Target: mpv17-like protein isoform X4 from Coccinellini (possibly one domain of it)

Target sequence: MVVVLSRFVAFTNRHPIVRGMISYATIWPVSNIIQQSLAGKQFDSLDWNQVAQFAFFGSFYVAPSLYAWVRISSVIWPQNNFKTGVIKAVVEQFTFGPFAITSFHFWMSIMDGKTFDESVDAVRQKFFPTWKVGMCYWAVLQSINFTWISEKNRVPFVSCCSLVWCCFLSYMHQLQLKQKEKELTKLAL

Starting binder: WSEREVLRFLKVMLSYIEDFIRILEEAPPPSSDNPELADILRELIRALRIVRRVYREIIRIIERRLQ

Every structure and binding outcome described here is computed, not measured.

Step 1. Were the binder to take on Phe9→Trp + Ile17→Tyr + Ile40→Met, the predicted result would be a large loss of binding. In the starting design, the first reference, Phe9 rests on target Phe127 and Phe128, Ile17 on Phe94, and Ile40 on Phe82, Lys83 and Val86. Larger side chains may crowd these sites, but the variant cannot be placed reliably, so the cause is unresolved.

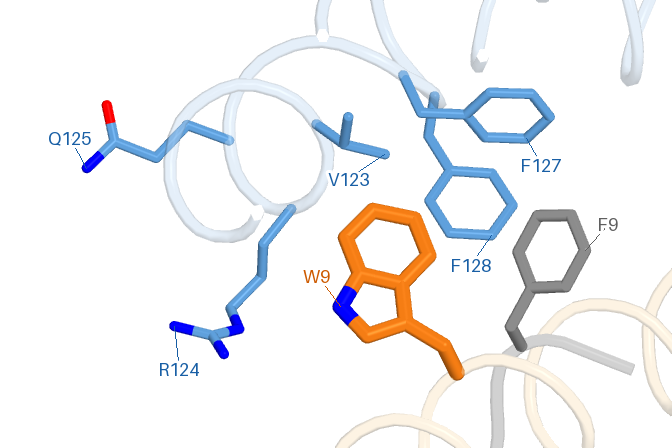
Phe9→Trp near target Arg124, Phe127 and Phe128, with the old side chain gray, the new one orange and target residues blue. Each close-up shows one of several predicted models, with close polar atoms joined by dashes; the text goes by what most predictions agree on, which may be fewer bonds.

Step 2. If Phe9→Ala + Glu43→Ile is applied, predicted binding falls sharply, and no dependable complex emerges. Alanine removes the ring that meets target Phe127 and Phe128, plausibly a greater cost than replacing Glu43, which only grazes target Lys83 and Ile87.

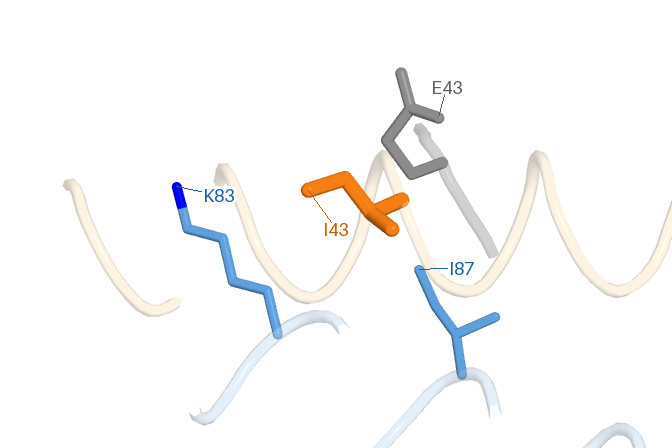
Glu43→Ile beside target Lys83 and Ile87.

Step 3. Relative to the reference, Phe9→Gln + Glu43→Gln + Ile62→Leu greatly weakens the modelled association. The binder's position is again uncertain. Ile62 has no lasting target contact to lose, whereas polar glutamine at 9 seems a poor partner for the target's phenylalanines.

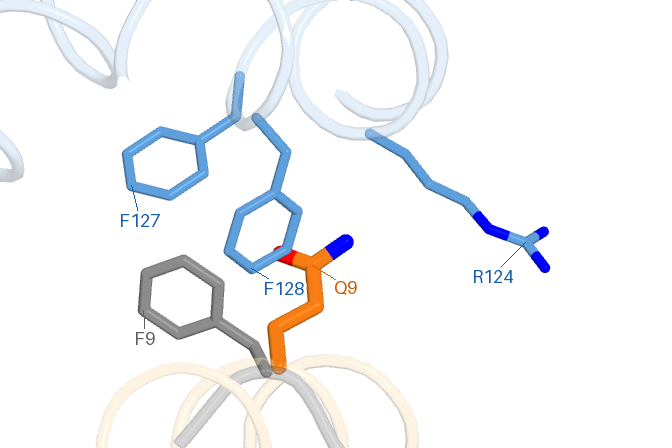
Phe9→Gln near target Arg124, Phe127 and Phe128.

Step 4. The binder is changed by Phe9→Ile + Tyr16→Asn + Ile40→Leu. What follows for predicted binding is impairment, with no trustworthy bound arrangement. Tyr16 normally lies against target Phe128 and Trp131 and hydrogen-bonds to Lys132, a combination that small asparagine is unlikely to reproduce. Every Phe9 replacement has accompanied a loss, though never alone, and the starting design remains the reference.

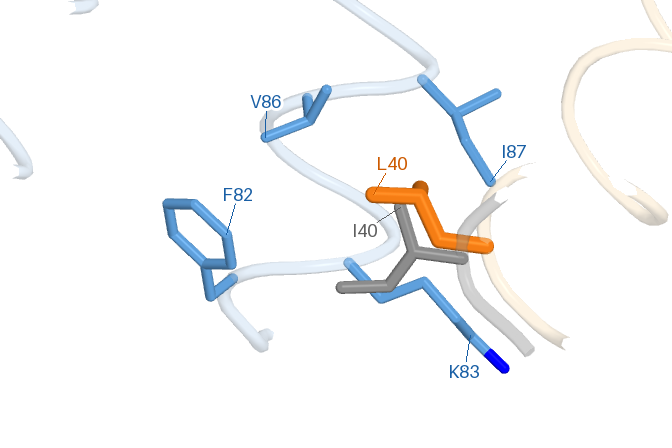
Ile40→Leu beside target Phe82, Lys83, Val86 and Ile87.

Step 5. Annotation for Glu5→Asp + Val12→Glu + Ile40→Thr: predicted to be affinity-enhancing. In the first helix, Asp5 preserves the salt bridge to target Arg124, and Glu12 leans on Phe128 as valine did. In the second, Thr40 keeps target Lys83 and Val86 but gives up Phe82. These contacts do not explain the gain. All three substitutions enter the reference.

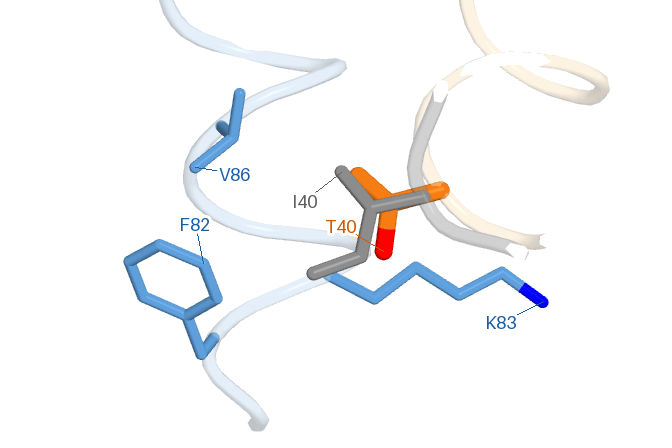
Ile40→Thr beside target Phe82, Lys83 and Val86.

Step 6. Here's what Trp1→Gly + Glu43→Asp does to this binder: it raises predicted affinity. Glu43 in the reference lies against target Lys83, and the shorter aspartate adds a salt bridge to that contact. The charge pair may account for the gain, though it is not tested separately. Gly1, in the terminal loop, loses tryptophan's contacts with target Val120 and Val123, which appear dispensable. Both substitutions are carried forward.

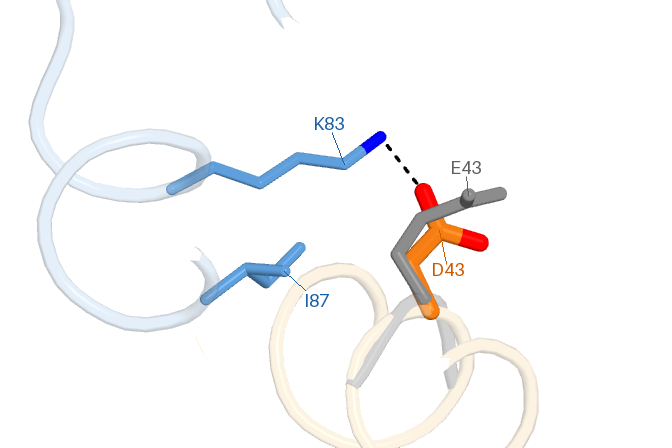
Glu43→Asp beside target Lys83 and Ile87.

Step 7. Were the binder to take on Phe20→Leu + Glu36→Gly, predicted binding would be about the same. Leu20 retains target Phe94 but loses Val90, while binder Met13 picks up Phe94, perhaps compensating. Gly36 gives up only a glancing contact with target Phe82. The reference stands.

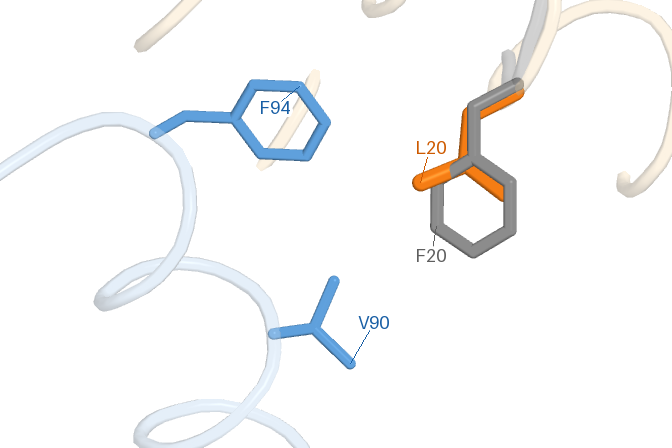
Phe20→Leu beside target Val90 and Phe94.

Step 8. If Ile17→Tyr + Ala47→Tyr + Val51→Met is applied, predicted binding drops steeply. Ile17 sits on target Phe94, while Ala47 brushes Trp77, Ile87 and Val91, and Val51 brushes Val91 and Phe94. Enlarging all three may overfill the space between the binder's helices and the target, though no reliable complex is available to confirm this. The variant is set aside.

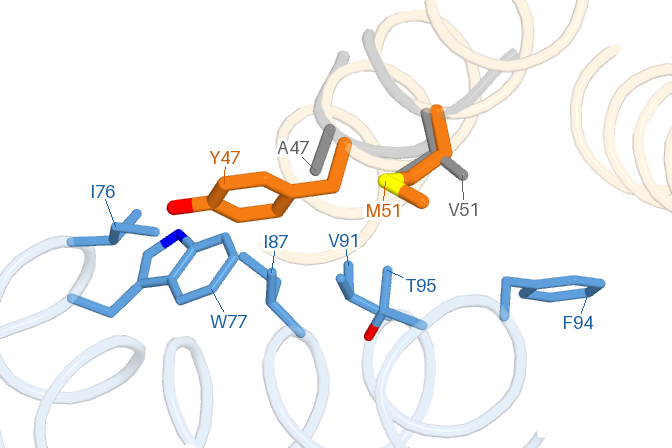
Ala47→Tyr + Val51→Met, overlaid on the earlier design's bound position, near target Trp77, Ile87, Val91, Phe94 and Thr95.

Step 9. Relative to the reference, Glu12→Asp + Asp39→Arg severely weakens the predicted association. Asp12 still touches target Phe128, and binder Val51 gains Thr95, but Arg39 loses both the packing and the salt bridge that aspartate makes with target Lys83. Putting a positive charge near that lysine is the likelier cause. Neither substitution is kept.

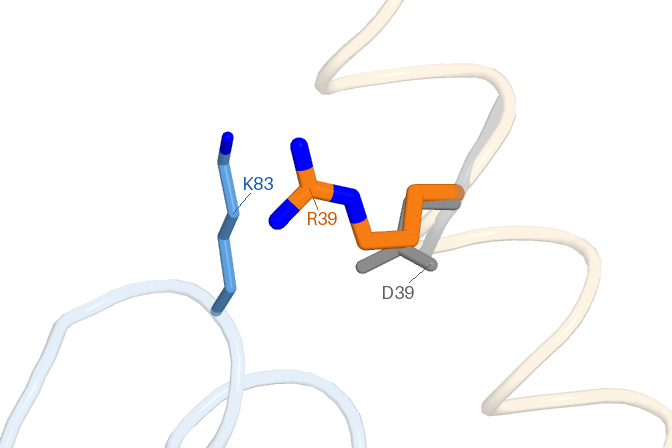
Asp39→Arg near target Lys83.

Step 10. The binder is changed by Ile50→Val + Ile62→Val. What follows for predicted binding is essentially no net effect. Neither second-helix position holds a steady target contact before or after, so trimming a methyl group from each probably matters little. The reference is unchanged.

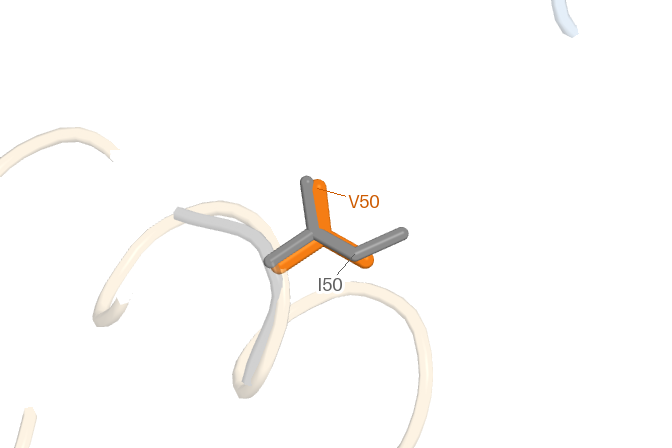
Ile50→Val, with no target residue close enough to draw.

Step 11. Annotation for Ile17→Leu + Glu57→Arg: affinity-enhancing in the prediction. Leu17 meets target Phe94 as isoleucine did, position 57 stays clear of the target, and binder Leu48 loses its contact with Phe94. The contacts offer no clear explanation, although leucine generally suits a helix better than β-branched isoleucine. This variant becomes the reference.

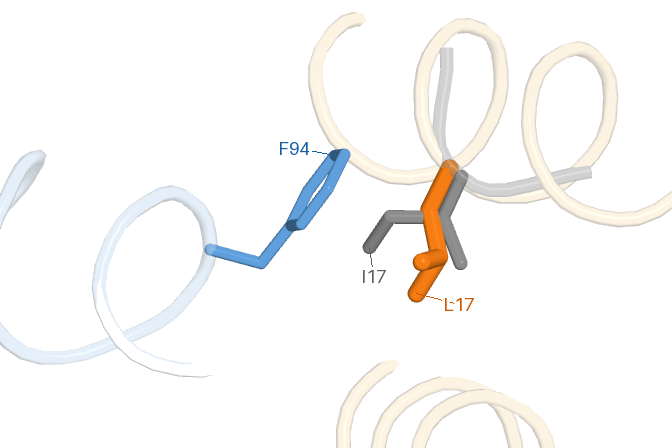
Ile17→Leu beside target Phe94.

Step 12. Here's what Asp19→Ala + Leu24→Ala + Ile50→Val does to this binder: it leaves predicted affinity roughly unchanged. None of these side chains, old or new, consistently engages the target, which probably explains the tolerance. They are not adopted.

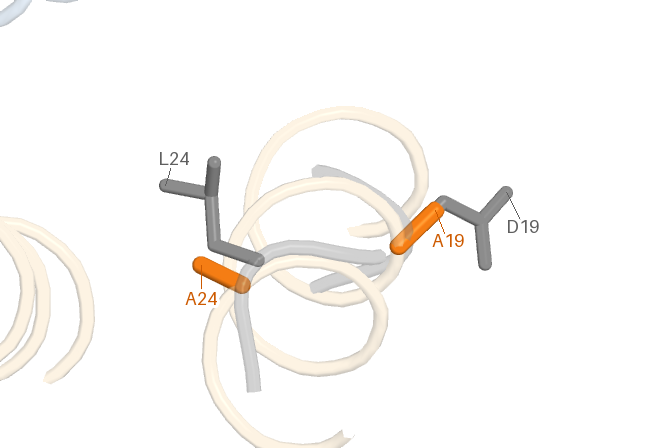
Asp19→Ala + Leu24→Ala, with no target residue within drawing range.

Step 13. Were the binder to take on Ala47→Glu + Val54→Ile, the expected result would be no appreciable change in binding. Glu47 rests against target Trp77 and Ile87, which alanine only skims, while position 54 stays out of contact. The added packing may be offset by placing a charge beside nonpolar residues. The reference keeps Ala47 and Val54.

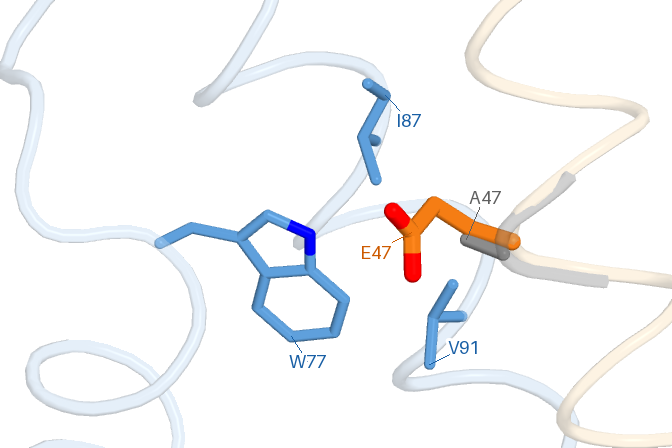
Ala47→Glu near target Trp77, Ile87 and Val91.

Step 14. If Leu37→Met + Ala47→Glu is applied, predicted binding stays about flat. Glu47 again reaches target Trp77 and Ile87, and neither residue at 37 settles against the target. Position 47 thus seems to have room for a longer, flexible side chain without benefiting from this one. The reference holds.

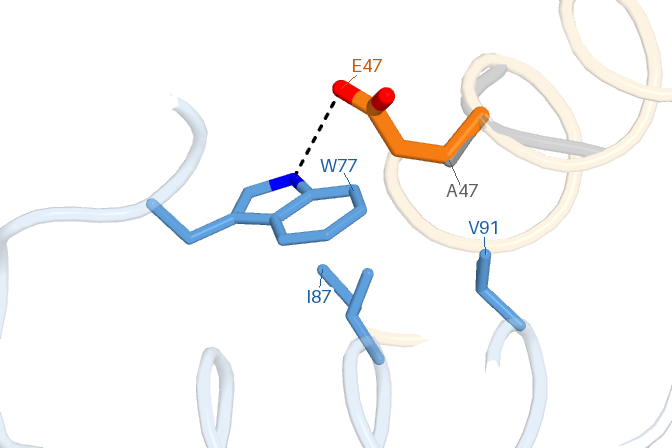
Ala47→Glu alongside target Trp77, Ile87 and Val91.

Step 15. Relative to the reference, Glu12→Asn + Leu17→Lys greatly weakens the computed association, leaving the binder without a credible placement. Glu12 had rested on target Phe128 and Leu17 on Phe94. Charged lysine may suit that hydrophobic site poorly, but asparagine could also contribute. Both are discarded.

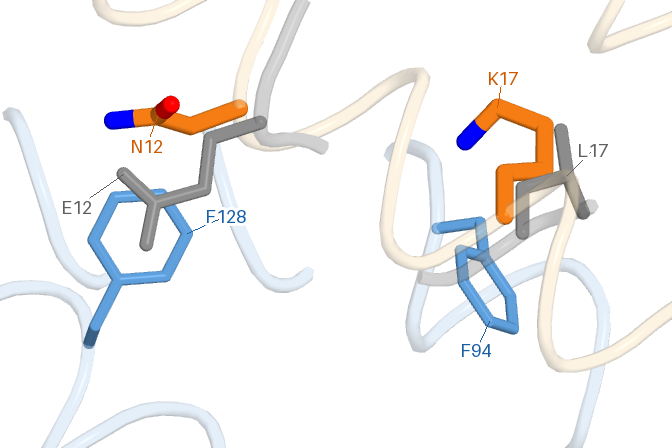
Leu17→Lys + Glu12→Asn near target Phe94 and Phe128.

The best design is the reference from step 11, carrying Trp1→Gly + Glu5→Asp + Val12→Glu + Ile17→Leu + Ile40→Thr + Glu43→Asp + Glu57→Arg. It is predicted to bind far better than the start, through a confidently modelled interface.

Final binder: GSERDVLRFLKEMLSYLEDFIRILEEAPPPSSDNPELADTLRDLIRALRIVRRVYRRIIRIIERRLQ

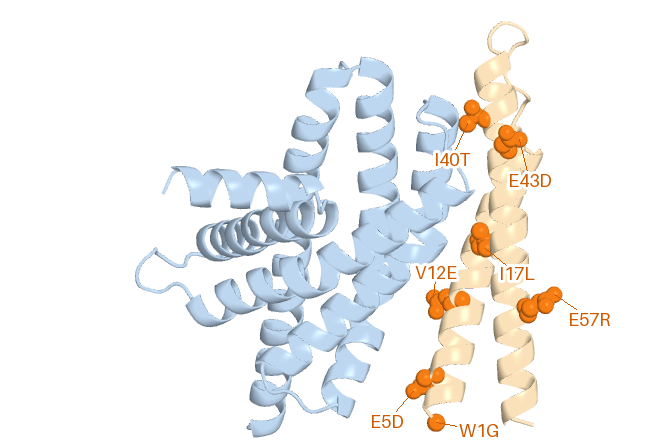
The final complex, with the target pale blue, the binder pale orange and side chains that differ from the start as orange spheres.

The predictions favor a hydrophobic binder face with acidic residues at its edges. In the first helix, Phe9, Met13 and Tyr16 cover the target's aromatic patch of Phe127, Phe128 and Trp131, with Tyr16 also hydrogen-bonding to Lys132. Glu12 borders target Phe128, a site where valine also fits. Target Phe94 takes an aliphatic side chain at 17, leucine in the best design, and a hydrophobic one at 20, where phenylalanine also reaches Val90 and Met135. In the second helix, Leu44, Leu48 and Val51 together cover target Ile87, Val90 and Thr95, and Tyr55 hydrogen-bonds to the backbone of Phe94. Binder Asp5 pairs with target Arg124, while Asp39 and Asp43 pair with Lys83, beside the small Thr40.

The predictions disfavor replacing Phe9 or Tyr16, tyrosine or lysine at 17, a positive charge at 39, shorter polar residues at 12, and added bulk at 47 and 51 together. Each of these warnings comes from combined substitutions, so individual blame remains an inference.